Mutating a minibinder against phosphopantetheine adenylyltransferase

The target is phosphopantetheine adenylyltransferase from Liquorilactobacillus.

Target sequence: MKAVFPGSFDPVTNGHLDIIQRASKIFDQVIVLVMTNTSKQGLFSVAERQALLQETLTAYQNVTVKTAADHLTVQAVNQLQARIIIRGVRNVKDFDFEKDMAILNRKLDNKIETLFLPSSPEFSMISSSYIKEIAYFGGSLRKLVPASVEVALKKRLKINE

Starting binder sequence: SREEAEANLEFLKRLLSQQGINRALYRLFKDKGDGAVVEVPHGDTSIRFELKDDGLTLSRRKGDAAAEATLIQDGDDDDAPVRPTFELLV

Predicted starting complex, target first:
């Protein structure tokens, strides 16, 4: 059974990796899908996000990285011939949002279901804004992101000082 | 209440800021035709999509507390940006 884990991954964090690792043990294939909105600029390009993911995920033989721009999640999932969306939830507010998104997505394509994985407690406080703030002030991101991502973040944000 | 309306606005902002969906939502409803309406009820909340006059309106409502976003494609090209505007309905 094939499952899709969509997200911005701008950049990938250890919270994302926790979900990917656990999903890789449940499903035959996991597609990590980089979703982008061409009307919104991210910190890293799509190519950079994909490269960081591929480097980080080399140990997982059943995990692949794909990209989609300006698609509804259900459209991209259908094009990948999958029926399962995986979402991680860190807290009650995330669950409320993701629940409503799952209901909307099923209304848009009734063949697609969403499965939720609760974030491990040590990752529940990881957000992209928190990661970027720590990197901006030169703090350690050990345990929050992969080492290659920490290097990339500090290089990108130091250049923009 | 105002707090509930602001929560509905935050939801719409979070929805339209994630997963690259503005142009895709706009095109999906454009393909359905002018006057297309989709409503997704869930408990005491709902999300309503309505395409009218080339604007796609998303409204999230909990009782009398509502918020709205409007998506308009900025140009005639299918690749033109789709930008949201937001409004709190009191």
């Amino acid at each position: 059974m094939k499952a899709v884990f969509p997200g911005s991954f701008d950049p990938v964090t250890n919270g994302h990796l926790d979900i990917i690792q656990r999903a890789s043990k449940i499903f035959d294939q996991v597609i990590v899908l980089v979703m982008t909105n061409t009307s919104k600029q991210g910190l890293f390009s799509v190519a950079e996000r994909q490269a960081l993911l591929q480097e980080t995920l080399t140990a997982y033989q059943n995990v692949t990285v794909k990209t989609a721009a300006d698609h509804l999640t259900v459209q991209a999932v259908n094009q990948l011939q999958a029926r399962i969306i995986i979402r991680g939830v860190r807290n009650v507010k995330d669950f409320d949002f993701e629940k409503d998104m799952a209901i909307l997505n099923r209304k848009l394509d009734n063949k697609i279901e969403t499965l939720f994985l609760p974030s491990s407690p040590e990752f529940s406080m990881i957000s992209s804004s928190y990661i970027k703030e720590i990197a901006y002030f030169g703090g350690s991101l050990r345990k929050l992101v992969p080492a290659s991502v920490e290097v990339a973040l500090k290089k990108r944000l130091k250049i923009n000082e | 209440s105002r707090e509930e309306a602001e929560a509905n606005l935050e939801f719409l902002k979070r929805l339209l800021s994630q997963q690259g969906i503005n142009r895709a939502l706009y095109r999906l409803f454009k393909d359905k035709g002018d006057g297309a309406v989709v409503e997704v009820p869930h408990g005491d909340t709902s999300i309503r999509f309505e395409l009218k006059d080339d604007g796609l309106t998303l409204s999230r409502r909990k009782g009398d507390a509502a918020a709205e976003a409007t998506l308009i494609q900025d140009g005639d090209d299918d690749d033109a940006p789709v930008r949201p505007t937001f409004e709190l309905l009191v």

All structures and changes in binding described here are computational predictions, and none has been confirmed by measurement.

1. The first candidate carries Arg27Lys, in the binder's second helix. The starting design has no reliably modelled position on the target, so Arg27 has no known partner. Predicted binding, given this mutation, stays about level. The candidate cannot be placed with confidence either, and the starting design remains the running best.

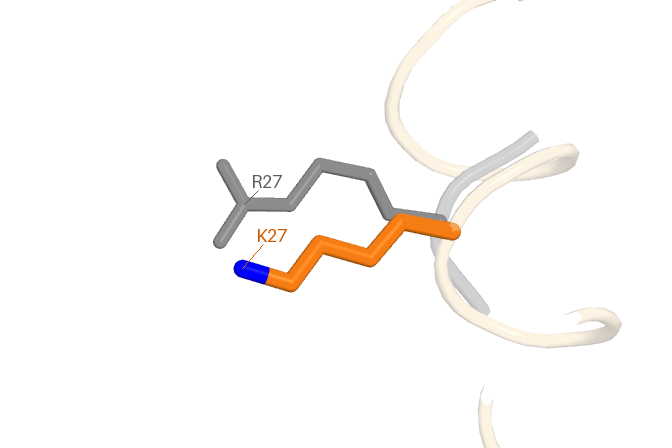
Arg27Lys, with no target residue near enough to draw; close-ups show the old side chain in gray, the new one in orange and target residues in blue. Each close-up shows one of several predicted models, with close polar atoms joined by dashes; the discussion ignores those that don't recur across predictions.

2. Arg23His replaces another arginine of the second helix, again with no dependable contacts, by a shorter, mostly neutral side chain. Predicted binding after the mutation: reduced. The binder's placement is still uncertain, so no contact explains the decline, and the mutation is left behind.

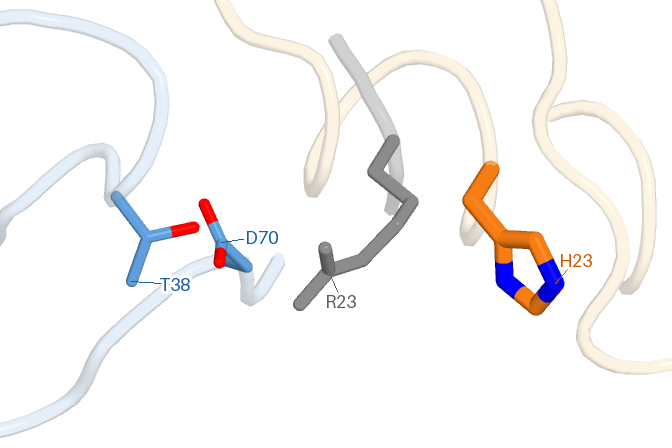
Arg23His, shown with target Thr38 and Asp70.

3. Arg23Pro changes the same arginine to proline, which restricts the backbone. In this binder, the mutation does not appreciably alter predicted binding. With no trustworthy complex, it is unclear why proline is tolerated where histidine is not. The starting design stays.

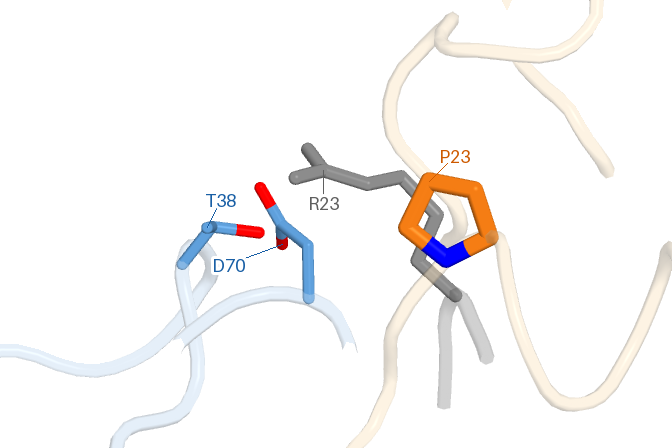
Arg23Pro beside target Thr38 and Asp70.

4. Here Gln18Ala is examined, trimming a loop residue between the first two helices whose partners are as yet unknown. Predicted binding is essentially unaffected. The binder still finds no definite position, so this says little about the glutamine's role, and Gln18 is retained.

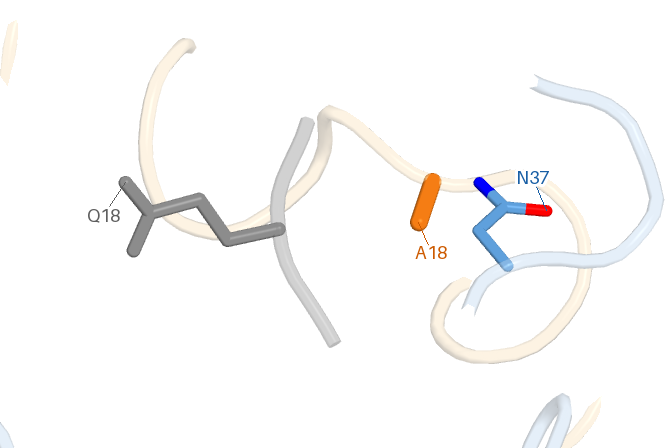
Gln18Ala near target Asn37, with the old binder superimposed on the new pose.

5. Ala7Glu adds a negative charge to the first helix, at an alanine with no established contacts. Predicted binding, given this mutation, stays much the same. The modelled complex remains too uncertain to interpret, and the running best is unchanged.

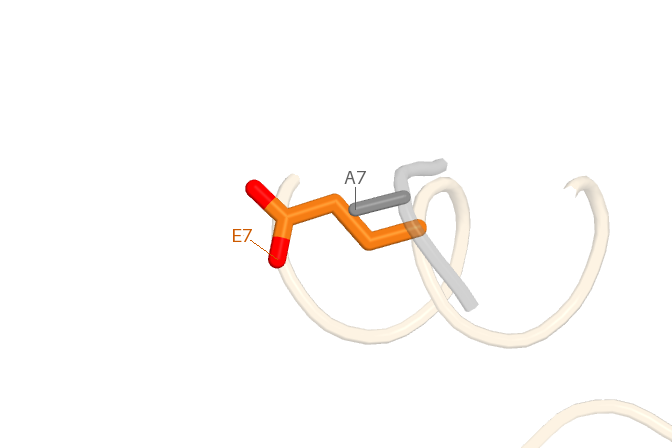
Ala7Glu, with no target residue close enough to show.

6. Val38Met lengthens a hydrophobic side chain in the binder's first strand, where the valine has no assignable partner. Predicted binding after the mutation: greatly improved. The binder now takes up a credible position, with Met38 resting against target Lys107 and Leu108. Methionine's longer, flexible chain probably reaches the leucine and the hydrocarbon stem of the lysine better than valine can. This candidate becomes the running best.

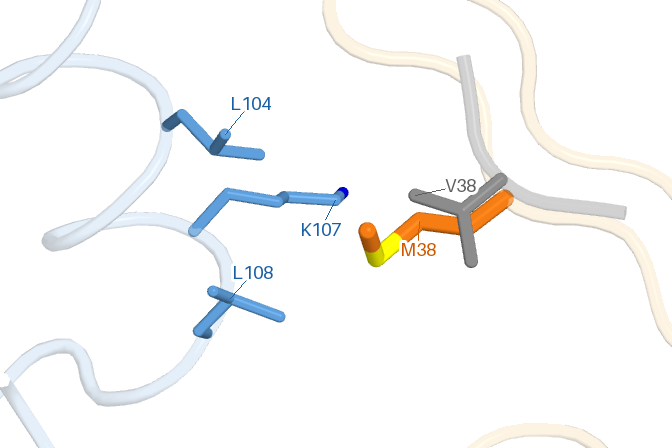
Val38Met with target Leu104, Lys107 and Leu108.

7. Glu39Asp shortens the next residue of the strand, which only grazes target Lys107, and preserves its charge. In this binder, the mutation boosts predicted binding. Asp39 makes equally little contact with Lys107, so the contacts do not account for the gain. Glu39Asp joins Val38Met in the running best.

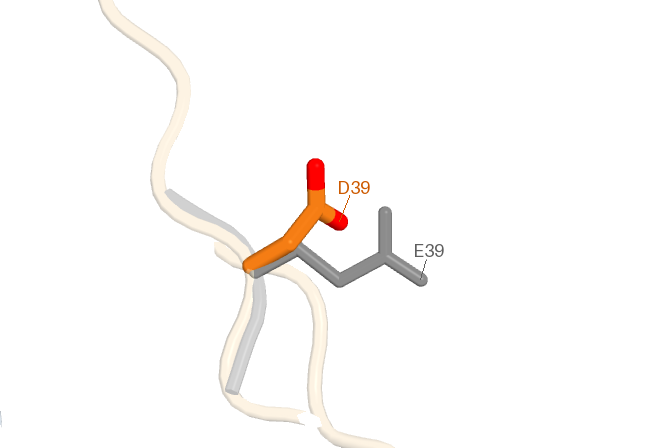
Glu39Asp, with no target residue within drawing range.

8. Here Leu15Phe is examined, enlarging a first-helix residue that lies against target Met101 and Leu104. Predicted binding is sharply diminished. Phe15 touches the same residues, and binder Arg14 gains a salt bridge to target Asp94, but binder Phe11 loses its contact with Met101. The bulkier ring may crowd a patch that leucine already fills, displacing its neighbour. Leu15 stays.

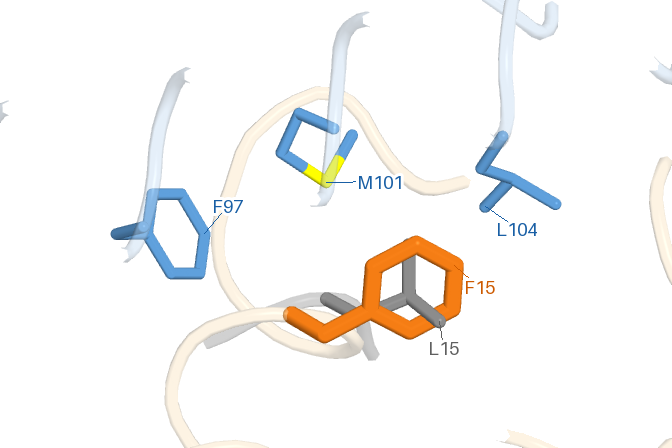
Leu15Phe among target Phe97, Met101 and Leu104.

9. Phe11Tyr adds a hydroxyl to the first-helix ring that packs against target Phe97, Asp100 and Met101. Predicted binding, given this mutation, drops steeply. Tyr11 still meets Phe97 and Asp100 and forms a hydrogen bond to the aspartate, but it no longer touches Met101, and binder Leu15 loses target Leu104. Accommodating the hydroxyl seems to cost more in hydrophobic packing than the hydrogen bond returns. The mutation is not kept.

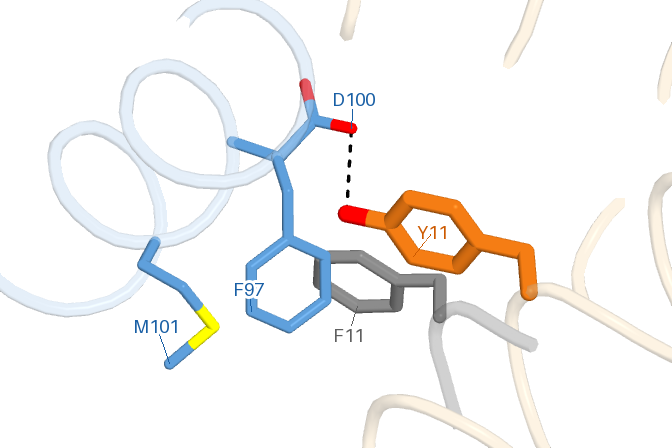
Phe11Tyr facing target Phe97, Asp100 and Met101.

10. Phe11Leu replaces that same ring, the partner of target Phe97, Asp100 and Met101, with a smaller aliphatic side chain. Predicted binding after the mutation: greatly reduced. The binder can no longer be placed reliably. Together with the tyrosine result, this suggests that the site needs both the broad face of a ring and a nonpolar tip, so Phe11 remains.

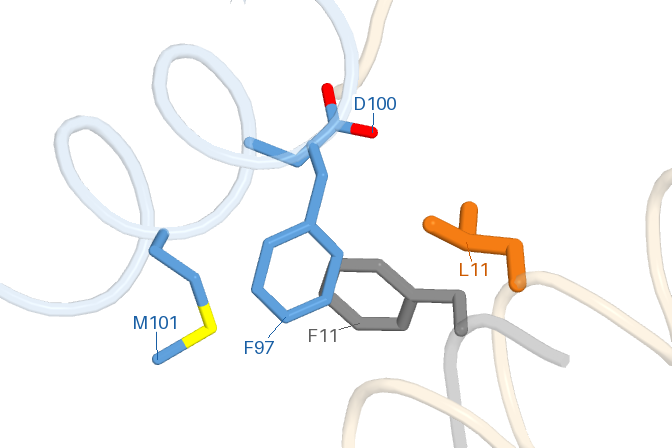
Phe11Leu with target Phe97, Asp100 and Met101.

11. Gly20Asp puts an acidic side chain near the start of the second helix, where the glycine just brushes target Asp70 and His71. In this binder, the mutation strongly reduces predicted binding. Asp20 hydrogen-bonds to target Thr36, Thr38 and the backbone of Asp70, and presses against Thr38 and Asp70. However, its negative charge sits close to that of Asp70, and binder Phe11 loses target Met101. Repulsion and crowding likely outweigh the new hydrogen bonds. Gly20 is retained.

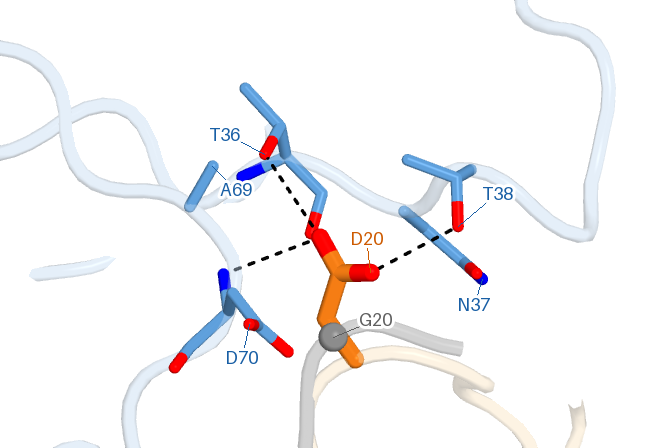
Gly20Asp amid target Thr36, Asn37, Thr38, Ala69 and Asp70.

12. Here Arg14Glu is examined, reversing the charge of a first-helix residue that rests on target Phe97. Predicted binding is severely diminished, and the model no longer settles on a dependable complex. Arginine's long chain and flat, positive end suit an aromatic partner, whereas glutamate is shorter and may be repelled by nearby target acids such as Glu98. The running best keeps Arg14.

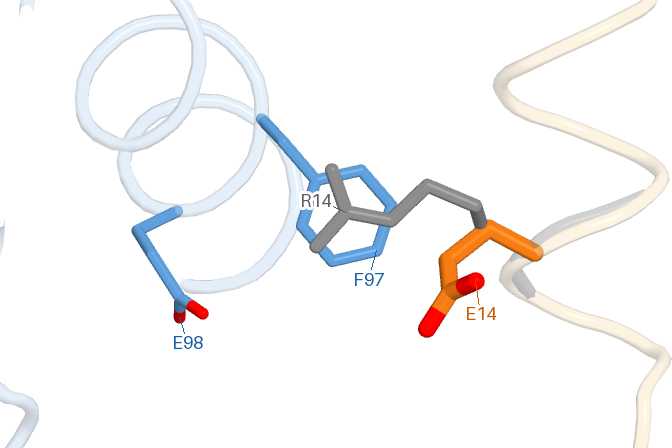
Arg14Glu near target Phe97 and Glu98, with the variant superimposed on the earlier design's pose.

13. Asp39Ala removes the carboxylate from the strand residue that skims target Lys107. Predicted binding, given this mutation, drops markedly. Ala39 also hardly touches the lysine. Elsewhere, binder Arg14 gains a salt bridge to target Asp94, and binder Gln19 meets target Thr36 and hydrogen-bonds to the Asn37 backbone, while binder Phe11 again loses target Met101. Since aspartate outperforms both glutamate and alanine, a short acid may help indirectly to position the binder, though local contacts do not show how. Asp39 stays.

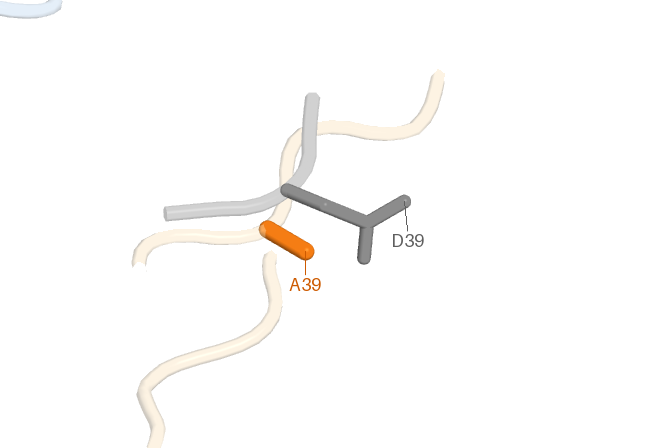
Asp39Ala, with no target residue near enough to appear.

14. Arg60Tyr, in the third strand, replaces an arginine that forms a salt bridge with target Asp100. Predicted binding after the mutation: improved. Tyr60 makes no lasting contact with the target. Instead, binder Pro41 comes to rest on target Ile103, and binder His42 moves from Ile103 to Asp100. The gain may come from a better seating of the first strand, worth more here than the salt bridge. Arg60Tyr is carried into the running best.

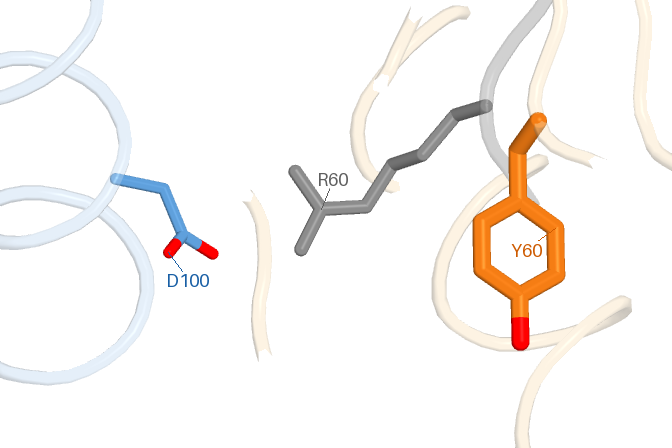
Arg60Tyr, shown with target Asp100.

15. Leu15Glu puts a charge in place of the leucine that packs against target Met101 and Leu104. In this binder, the mutation greatly reduces predicted binding. The binder docks differently, with Glu15 forming a salt bridge to target Lys107. Burying a carboxylate against the original hydrophobic patch is probably too costly. With phenylalanine also disfavored, the position appears to need a nonpolar side chain of moderate size, and Leu15 is kept.

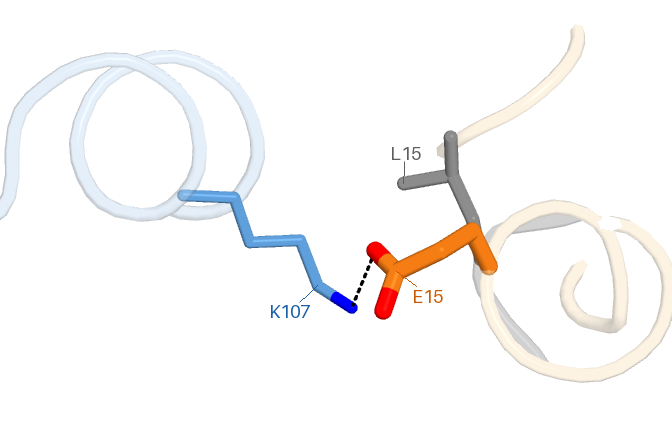
Leu15Glu and target Lys107, with the old binder superimposed on the new pose.

16. Here Leu25Met is examined, straightening a branched second-helix side chain that touches target Leu72. Predicted binding is much diminished. Met25 still reaches Leu72, but binder Gly20 loses its backbone hydrogen bond with target Asn37, and binder Ile21 loses its packing on that asparagine. Leucine's shape may be what holds the start of this helix against the target loop. The running best is unchanged.

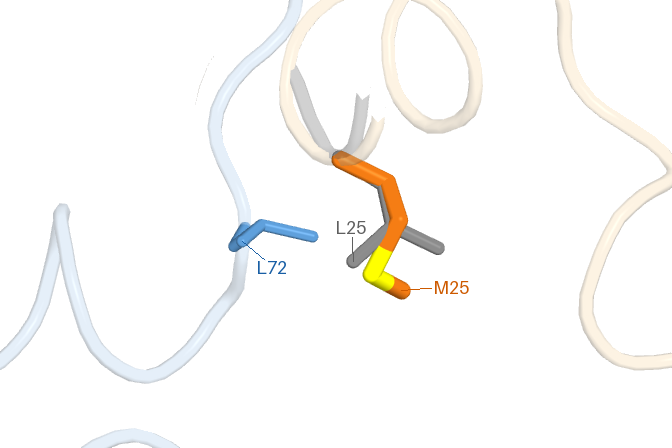
Leu25Met next to target Leu72.

17. Pro41Thr exchanges the first-strand proline lying on target Ile103 for a more flexible, polar residue. Predicted binding, given this mutation, drops steeply. Thr41 holds no steady contact. Binder His42 returns to Ile103 and binder Tyr60 hydrogen-bonds to target Asp100, but binder Lys62 approaches the like charge of target Lys99. Binder Gly20 and Ile21 also lose target Asn37, and Ile21 loses target Leu72. The proline ring likely supplies both packing and a backbone shape that keeps distant contacts aligned. The mutation is not adopted.

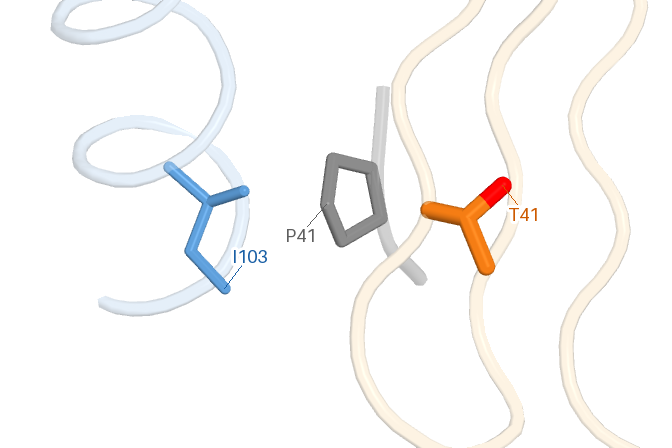
Pro41Thr beside target Ile103.

The best design overall is candidate 14, which carries Val38Met/Glu39Asp/Arg60Tyr. Its interface is modelled with confidence, and its predicted binding is far better than that of the starting design.

Final binder sequence: SREEAEANLEFLKRLLSQQGINRALYRLFKDKGDGAVMDVPHGDTSIRFELKDDGLTLSYRKGDAAAEATLIQDGDDDDAPVRPTFELLV

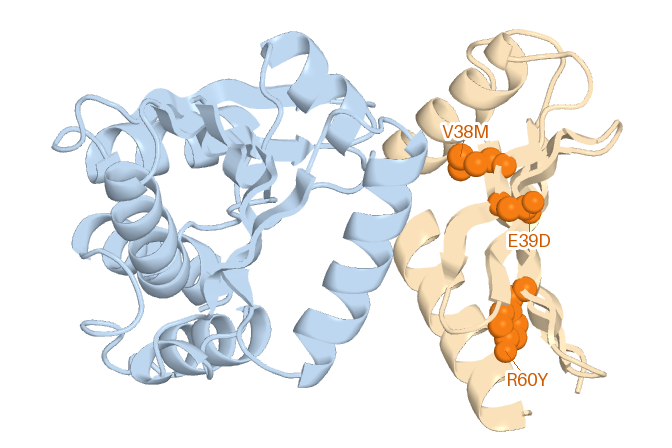
The whole final complex, with the target in pale blue, the binder in pale orange and the side chains that differ from the start as orange spheres.

The predictions favor a binder that covers the target's helical surface from Phe97 to Leu108 with closely fitted, mostly nonpolar side chains. On the binder, that means phenylalanine at 11 against target Phe97, Asp100 and Met101, arginine at 14 on Phe97, and leucine at 15 on Met101 and Leu104. The first strand should offer methionine at 38 to Lys107 and Leu108, and proline at 41 to Ile103. Binder Val40, His42 and Phe49 complete this surface, though they were never varied. Aspartate at 39 and tyrosine at 60 are also preferred, apparently for indirect reasons.

At the target's loops, the predictions favor glycine at binder position 20, whose backbone, like that of binder Gln19, hydrogen-bonds to target Asn37. They also favor leucine at 25, which joins binder Ile21 and Ala24 around target Leu72. Binder Gln18 touches target Asn37 and binder Arg23 pairs with target Asp70, but both were varied only while the binder's placement was uncertain.

The changes to avoid are acids at binder positions 14, 15 or 20, extra bulk at 15, a hydroxyl or a smaller side chain at 11, and more flexible residues at 25 or 41. In these models, a new hydrogen bond or salt bridge does not make up for disturbed packing on target Met101 or a lost hold on target Asn37.